Student: How does an antibody grip a surface crowded with positive charge? This site, on an ArsR family DNA-binding transcriptional regulator from Asanoa, mixes arginine and lysine with a few nonpolar side chains.

Target: MTTMPQPSREQLDISRVLEALSNPIRQRVVAQLAATTDFRFTCGELLPDLPKSTATHHWRMLRDSGVVGVQRNGREFRAALRRDDLDARFPGLLDAVLTAVVPAHTELS

Starting antibody Fv: VH: QVQLQQSGGGSVKPGGSLKLSCSASGFDLDEYLISWVRQTPEKRLEWVASMDMNGATYYPDTVKGRFTISRDTVKNIVYLQMSSLRSEDTAMYYCVRHGFNDDYWGQGTTVTVSS VL: DVLLTQTPLSLPVSLGEQASISCRSSQSLLDKYGNNLLEWYLQKPGQSPKLLIYKASNRASGVPDRFSGSGSGTDFTLKISRVEAEDLGIYYCFQSYSDPFTFGGGTKLEIK

Predicted structure:
């Protein structure tokens, strides 16, 4: 199985990562991927309701920024968060975003 | 709409070279696994090359070192450079875009290798 | 290399009858995600191959429900519940579990 070439850990750029995480659609994808630690989901499973060109745009943002890694399995591609790389380069960033995306106690305020 | 338009086939003597082209529209080549698959005159199908979204290439041993898949992401064209051609390379060559629950095949380009 | 053996090589059938095509793999095609990486293609005369079934049992977009795939591991079957004239052509199984990707030898579906 082959992972897709992407920015190395050392090439991760905070501005690109923040841009990738700034959109509600991409935040939803990140939250879905946070539920697993492996390449369980295909890219098509994560944005099934969007027009193809719109889904492609969001995947490029997530992949090219290094927030998401992509791996070939057979003739399809599967995705996972690059947690270890993101945590090493930007400690606490991913956790803060995930906490903000799932505001379980906001309704009680 | 997704389309794959092929060109570049023909006849060549053994030992010769050809370059096949496959022009893509309706999608970007660097977002999919792209393959070349050939069909012999006996109707046998054989995979001969793939390129993934990051440009990694894959070949069976039967063509490794003789065939090269490449792409131009600006023109959205994938190529198959074939060298040291043999009579057993005579086939209809297809470019293929793989997908999640579907795929798309070009119309095919004939390559004939004969004395 | 994974060898895919299709039987029969030729399958004469009357329109409206059921057809059944077998594909046997030299090794298991079941991946670590629980999917069998086995596809079925139909090539109608004069056309490019067209995907019918992916991951052994899932119909591709636009494929009628008279087509069904089954099997797991090494033994796979494609069934056509009621053959129509548009179903005639050569059927191939295909695996992407292991490089190199390989096809079965084909089964020609034809009128009796």
């Amino acid at each position: 199985m082959t992972t897709m070439p992407q920015p190395s850990r050392e090439q991760l750029d905070i501005s690109r990562v923040l841009e990738a995480l700034s959109n509600p659609i991409r935040q939803r994808v990140v939250a879905q991927l946070a539920a697993t630690t492996d390449f369980r989901f295909t890219c098509g499973e994560l944005l099934p309701d969007l027009p193809k060109s719109t889904a492609t745009h969001h995947w490029r943002m997530l992949r090219d920024s290094g927030v998401v890694g992509v791996q070939r399995n057979g003739r399809e591609f599967r995705a996972a968060l690059r947690r270890d790389d993101l945590d090493a380069r930007f400690p606490g960033l991913l956790d803060a975003v995930l906490t903000a995306v799932v505001p379980a106690h906001t309704e009680l305020s | 709409q997704v389309q794959l338009q092929q060109s570049g086939g023909g006849s060549v003597k053994p030992g010769g070279s050809l370059k096949l082209s496959c022009s893509a529209s309706g999608f970007d080549l660097d977002e999919y696994l792209i393959s070349w698959v050939r069909q012999t005159p006996e109707k046998r199908l054989e995979w001969v090359a793939s390129m993934d979204m990051n440009g990694a290439t894959y070949y069976p041993d039967t063509v490794k070192g003789r065939f090269t898949i490449s792409r131009d992401t600006v023109k959205n064209i994938v190529y198959l450079q074939m060298s040291s051609l043999r009579s057993e390379d005579t086939a209809m060559y297809y470019c293929v875009r793989h997908g999640f629950n579907d795929d798309y095949w070009g119309q095919g380009t004939t390559v004939t290798v004969s004395s | 290399d994974v060898l895919l053996t299709q039987t029969p090589l030729s399958l004469p059938v009357s329109l409206g009858e059921q057809a059944s095509i077998s594909c046997r793999s030299s090794q298991s095609l079941l991946d670590k995600y629980g999917n069998n990486l086995l596809e079925w293609y139909l090539q109608k005369p004069g056309q490019s191959p067209k995907l019918l079934i992916y991951k052994a049992s899932n119909r591709a977009s636009g494929v009628p429900d008279r087509f069904s795939g089954s099997g797991s591991g090494t033994d796979f079957t494609l069934k056509i519940s009621r053959v129509e004239a548009e179903d005639l052509g050569i059927y191939y199984c295909f695996q992407s579990y292991s490089d190199p990707f390989t096809f079965g030898g084909g089964t020609k579906l034809e009128i009796k």

Tutor: Acids can pair with those charges, and nonpolar groups can lie along their carbon stems. All structures and binding changes here are computed, not measured. Numbering runs sequentially along the heavy chain (HC), light chain (LC) and target; residues without a chain label are the target's.

Student: We begin with LC D31Q and S96L. The aspartate hydrogen-bonds to Asn73, and the serine lies against Gly74 and Arg75.

Tutor: The pair is predicted to bind far worse. No reliable pose emerges, so neither mutation can be singled out.

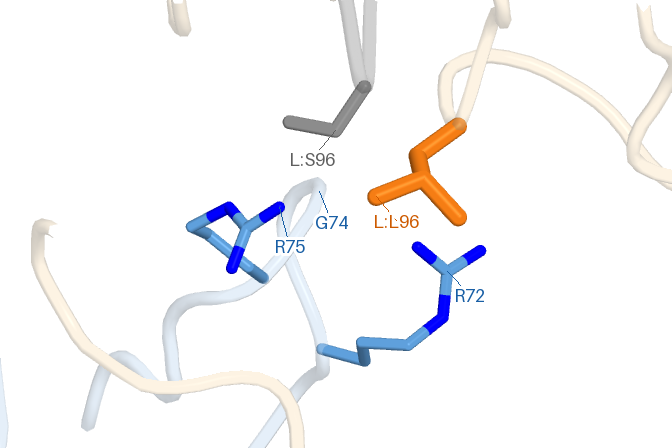
LC S96L near Arg72, Gly74 and Arg75, with the old side chain gray, the new one orange and target residues blue. Here and below, any dashes link polar atoms that lie close in one sampled model; the description keeps to bonds found in a majority of the models.

Student: What about HC N54F? The asparagine touches Pro5.

Tutor: It comes out far ahead in the prediction and becomes the running best. The pose shifts, and the ring meets Trp59, Arg60, Arg63 and Val70. Covering this patch of nonpolar groups and arginine stems probably outweighs losing the salt bridge from HC Asp28 to Arg60.

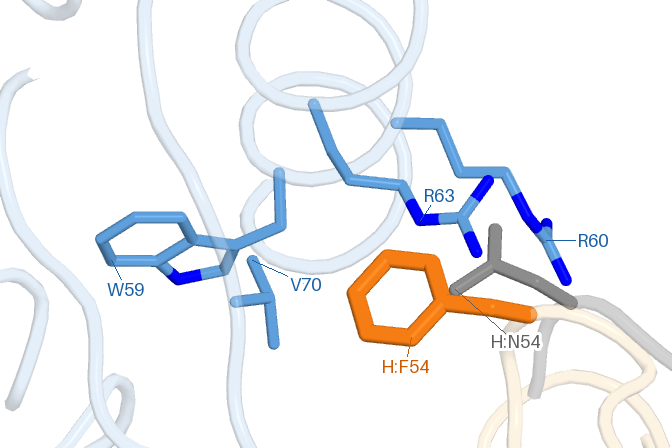
HC N54F with Trp59, Arg60, Arg63 and Val70, the old binder laid onto the new pose.

Student: Next, HC F54I replaces that ring, alongside LC L37V and E39S. The leucine grazes Asn73 and Gly74; the glutamate forms a salt bridge with Arg75.

Tutor: Together they are expected to hurt badly, leaving no trustworthy pose. Losing the ring or the acid could be responsible.

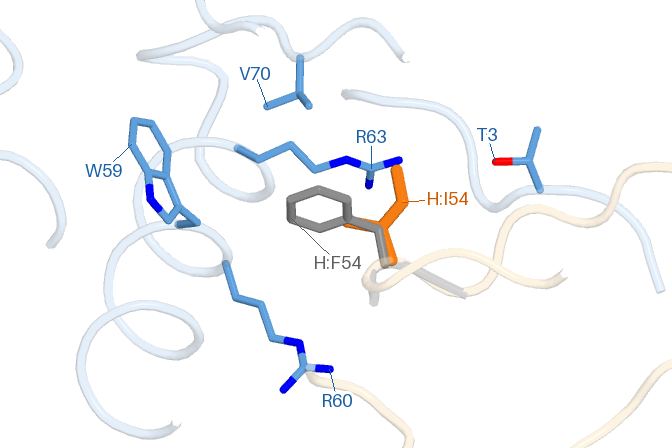
HC F54I near Trp59, Arg60, Arg63 and Val70, laid onto the earlier pose.

Student: And HC L33K, where the leucine currently has no steady contact?

Tutor: Predicted binding is about the same, so leucine stays. The lysine only brushes Gly74, perhaps too little to matter.

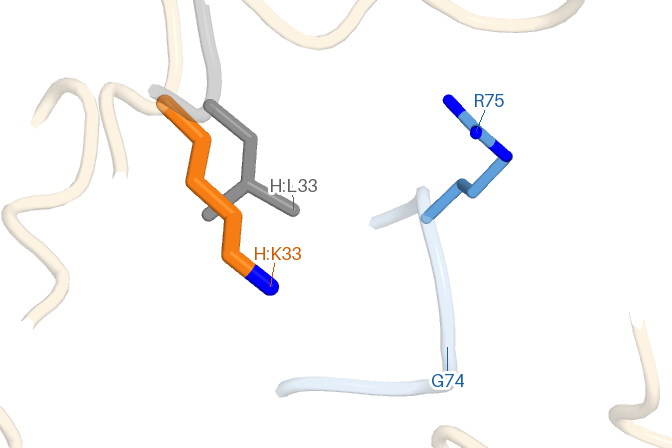
HC L33K near Gly74 and Arg75.

Student: How about LC N35T with L37Y? The asparagine skims Arg78, and the leucine skims Asn73 and Gly74.

Tutor: That comes out behind in the prediction. Threonine hydrogen-bonds to Arg78 and tyrosine rests on Asn73 and Gly74, but LC Asp31 and LC Tyr33 lose hold of Asn73. The new contacts may displace more useful ones.

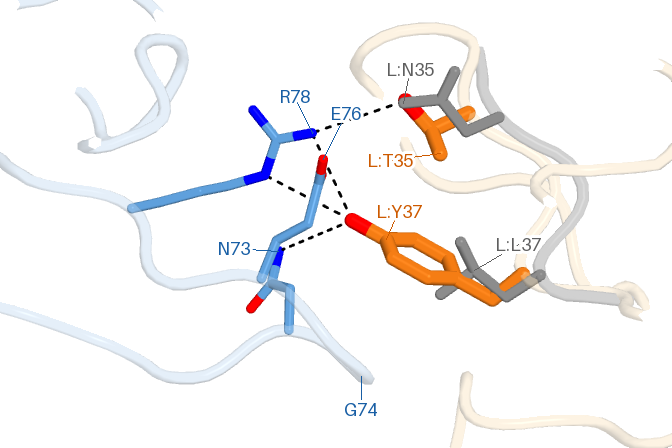
LC L37Y and N35T with Asn73, Gly74, Glu76 and Arg78.

Student: Now HC E31D and LC F101W. The glutamate touches Lys52, Ser53 and Thr56, with a backbone hydrogen bond to Lys52; the phenylalanine touches Arg72.

Tutor: This pair is predicted to bind better, and both join the running best. Aspartate keeps the Lys52 and Ser53 contacts, tryptophan grazes Arg72, Gly74 and Arg75, and HC Leu33 reaches Phe77. However, HC Asp30 loses its salt bridge to Arg60, and the contacts don't clearly explain the gain.

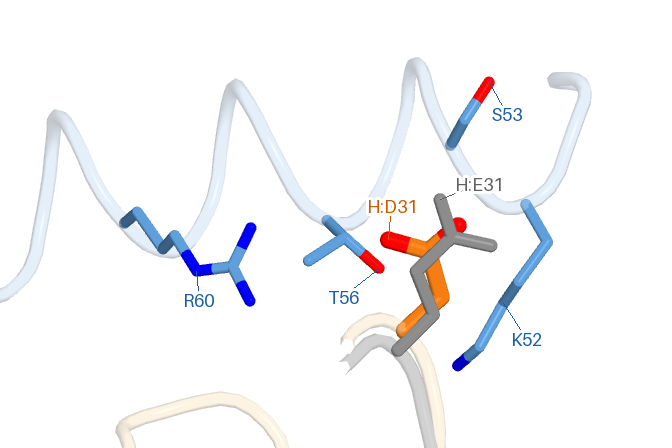
HC E31D with Lys52, Ser53, Thr56 and Arg60.

Student: What of HC Y32W, A56V and D103E? The tyrosine leans on Lys52, the alanine has no steady partner, and the aspartate pairs with Arg75.

Tutor: They are expected to help, and all three carry forward. Tryptophan and glutamate keep those partners, while valine brushes Arg63. HC Asp30 regains its bridge to Arg60 and HC His98 meets Arg75. A closer fit around these arginines may contribute, but no single mutation earns the credit.

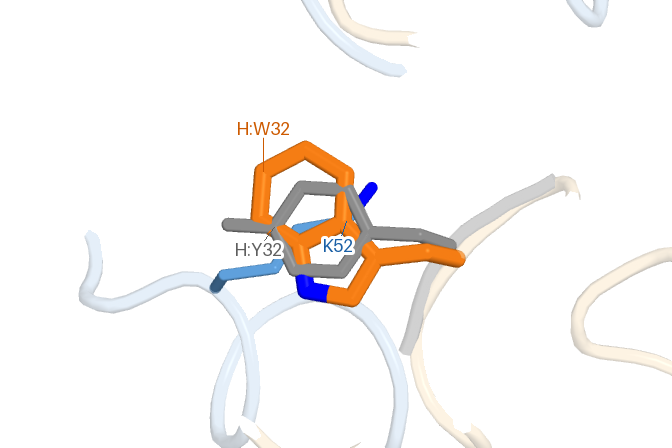
HC Y32W beside Lys52.

Student: Then LC E39Q and D99P? The glutamate now rests against Arg75, and the aspartate forms a salt bridge with Arg72.

Tutor: The design falls far behind in the prediction, without a dependable pose. Removing acids beside arginines is a plausible cause, though proline could also distort its loop.

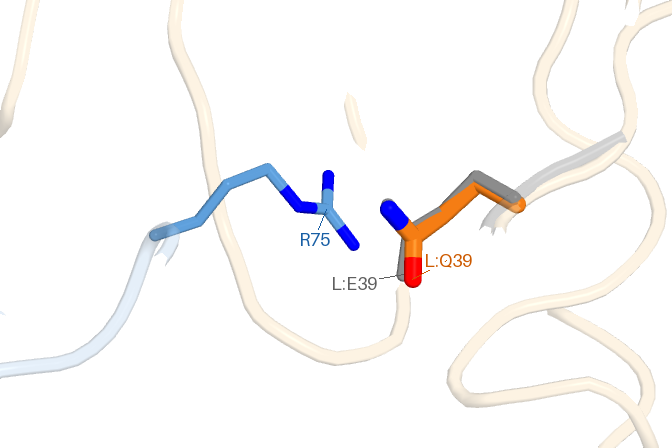
LC E39Q near Arg75, laid onto the earlier pose.

Student: Another round combines HC Y58L, HC G99R and LC E39F. The tyrosine contacts Arg72, the glycine just reaches Arg75, and the glutamate lies against Arg75.

Tutor: It is predicted to bind much worse. Leucine still touches Arg72, but the new arginine finds no steady partner and phenylalanine only skims Arg75. HC Leu33 and HC Met53 also leave Phe77. Adding positive charge while removing an acid probably suits this basic site poorly.

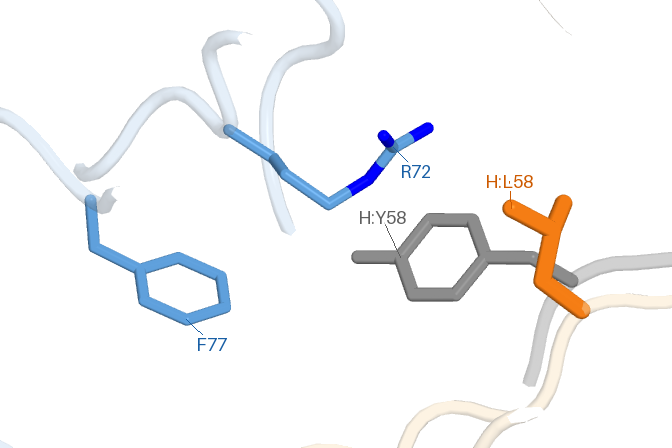
HC Y58L with Arg72 and Phe77.

Student: And LC S96I alone? The serine sits against Gly74.

Tutor: It comes out level in the prediction, so serine stays. Isoleucine touches Gly74 and Arg75, while LC Trp101 moves from Arg75 to Arg72. Bulk can evidently fit here, apparently just trading contacts.

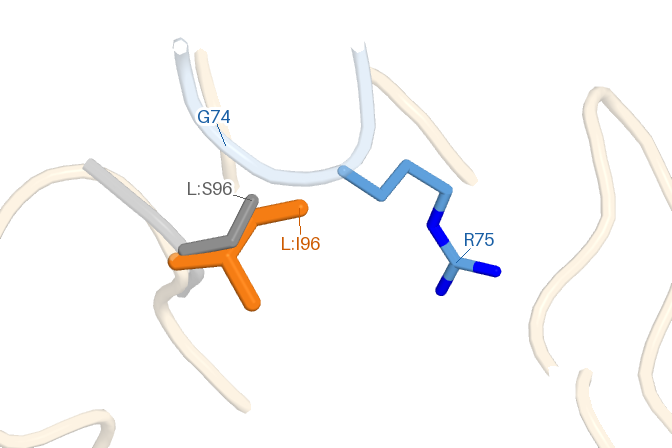
LC S96I with Gly74 and Arg75.

Student: What about HC D31N with Y58P? The aspartate touches Lys52, Ser53 and Thr56 and now bridges to Arg60; the tyrosine rests on Arg72.

Tutor: Those are expected to hurt. Asparagine keeps the other neighbors but cannot form the salt bridge, and proline loses Arg72. Either loss could matter.

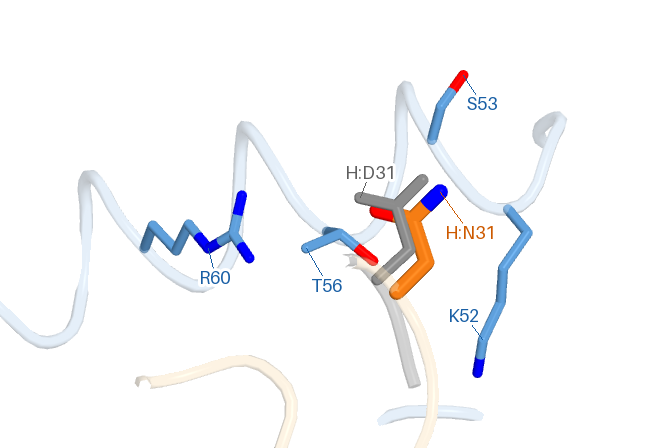
HC D31N with Lys52, Ser53, Thr56 and Arg60.

Student: Next come HC F54D and LC D99N. The ring covers Trp59, Arg60, Arg63 and Val70, and the aspartate pairs with Arg72.

Tutor: This variant is predicted to bind far worse. HC Asp54 forms salt bridges with Arg60 and Arg63 but abandons Trp59 and Val70, and LC Asn99 lets go of Arg72. The new bridges seem poor compensation.

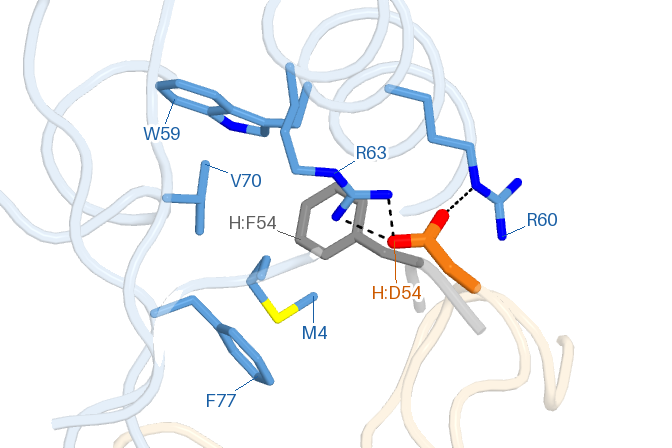
HC F54D with Trp59, Arg60, Arg63 and Val70.

Student: How does LC N35D fare, given that the asparagine only brushes Arg78?

Tutor: It is expected to make little difference and isn't kept. The aspartate bridges to Arg78 but also sits near Glu76, so attraction and repulsion may cancel.

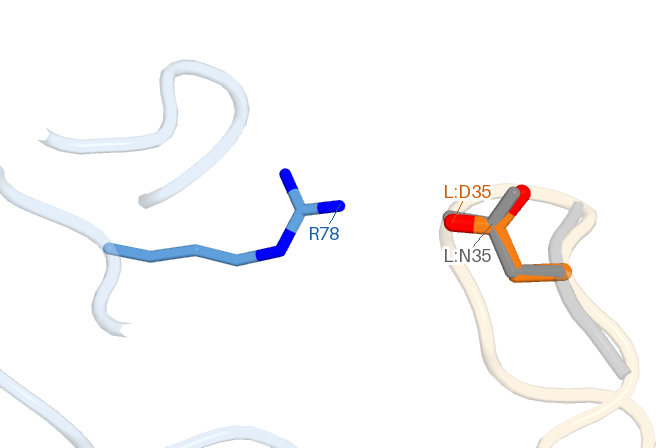
LC N35D beside Arg78.

Student: And HC F54D by itself, replacing the ring on the Trp59 and Val70 patch?

Tutor: It lands far behind in the prediction. Aspartate pairs with Arg63, but the ring's contacts vanish. With the mutation isolated, the inference is firmer: this spot values nonpolar coverage over charge pairing.

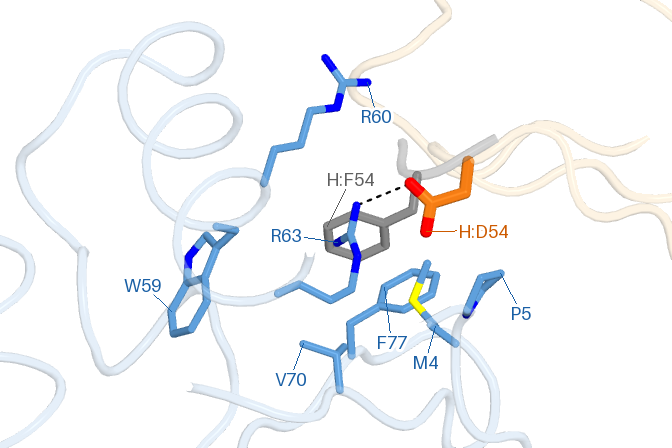
HC F54D with Pro5, Trp59, Arg60, Arg63 and Val70.

Student: What about HC F54M with G99Y? The ring occupies that same patch, and the glycine grazes Arg75.

Tutor: They are expected to hurt greatly. Methionine touches Met4, Arg60 and Arg63 but misses Trp59 and Val70, while the tyrosine's backbone hydrogen-bonds to Arg75. A flexible chain may be no substitute for a flat ring, though the tyrosine could share the blame.

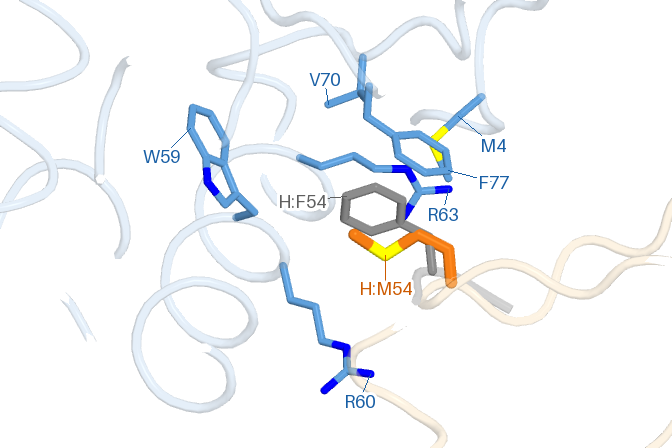
HC F54M with Met4, Trp59, Arg60, Arg63 and Val70.

Student: Which design is best overall?

Tutor: The one carrying HC E31D, Y32W, N54F, A56V and D103E with LC F101W. It is predicted to bind far better than the start, with a confidently modelled interface.

Its sequence: VH: QVQLQQSGGGSVKPGGSLKLSCSASGFDLDDWLISWVRQTPEKRLEWVASMDMFGVTYYPDTVKGRFTISRDTVKNIVYLQMSSLRSEDTAMYYCVRHGFNDEYWGQGTTVTVSS VL: DVLLTQTPLSLPVSLGEQASISCRSSQSLLDKYGNNLLEWYLQKPGQSPKLLIYKASNRASGVPDRFSGSGSGTDFTLKISRVEAEDLGIYYCFQSYSDPWTFGGGTKLEIK

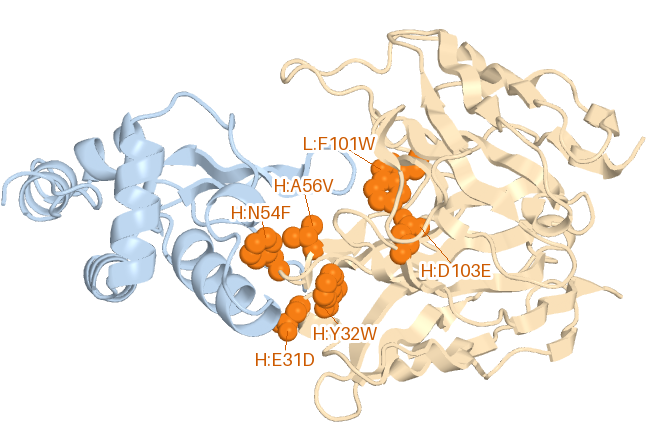
The final complex, with the target pale blue, the binder pale orange and changed side chains as orange spheres.

Student: So what does this target want?

Tutor: Most clearly, the predictions favor phenylalanine at HC position 54, covering Trp59, Val70 and the neighboring arginines. They also favor keeping acids by the other charges: HC Asp30 and HC Asp31 at Arg60, HC Glu103 and LC Glu39 at Arg75, and LC Asp99 at Arg72. Aromatic and nonpolar side chains complete the modelled grip, with HC Trp32 on Lys52, HC Tyr58 on Arg72, LC Tyr33 on Phe39 and Arg40, and HC Leu33 and HC Met53 on Phe77.

The predictions argue against swapping the HC Phe54 ring for an acid. They also discourage removing the existing acids or disturbing LC Asp31's bond to Asn73, though that evidence comes from combined mutations. An added salt bridge with Glu76 close by brings no predicted gain.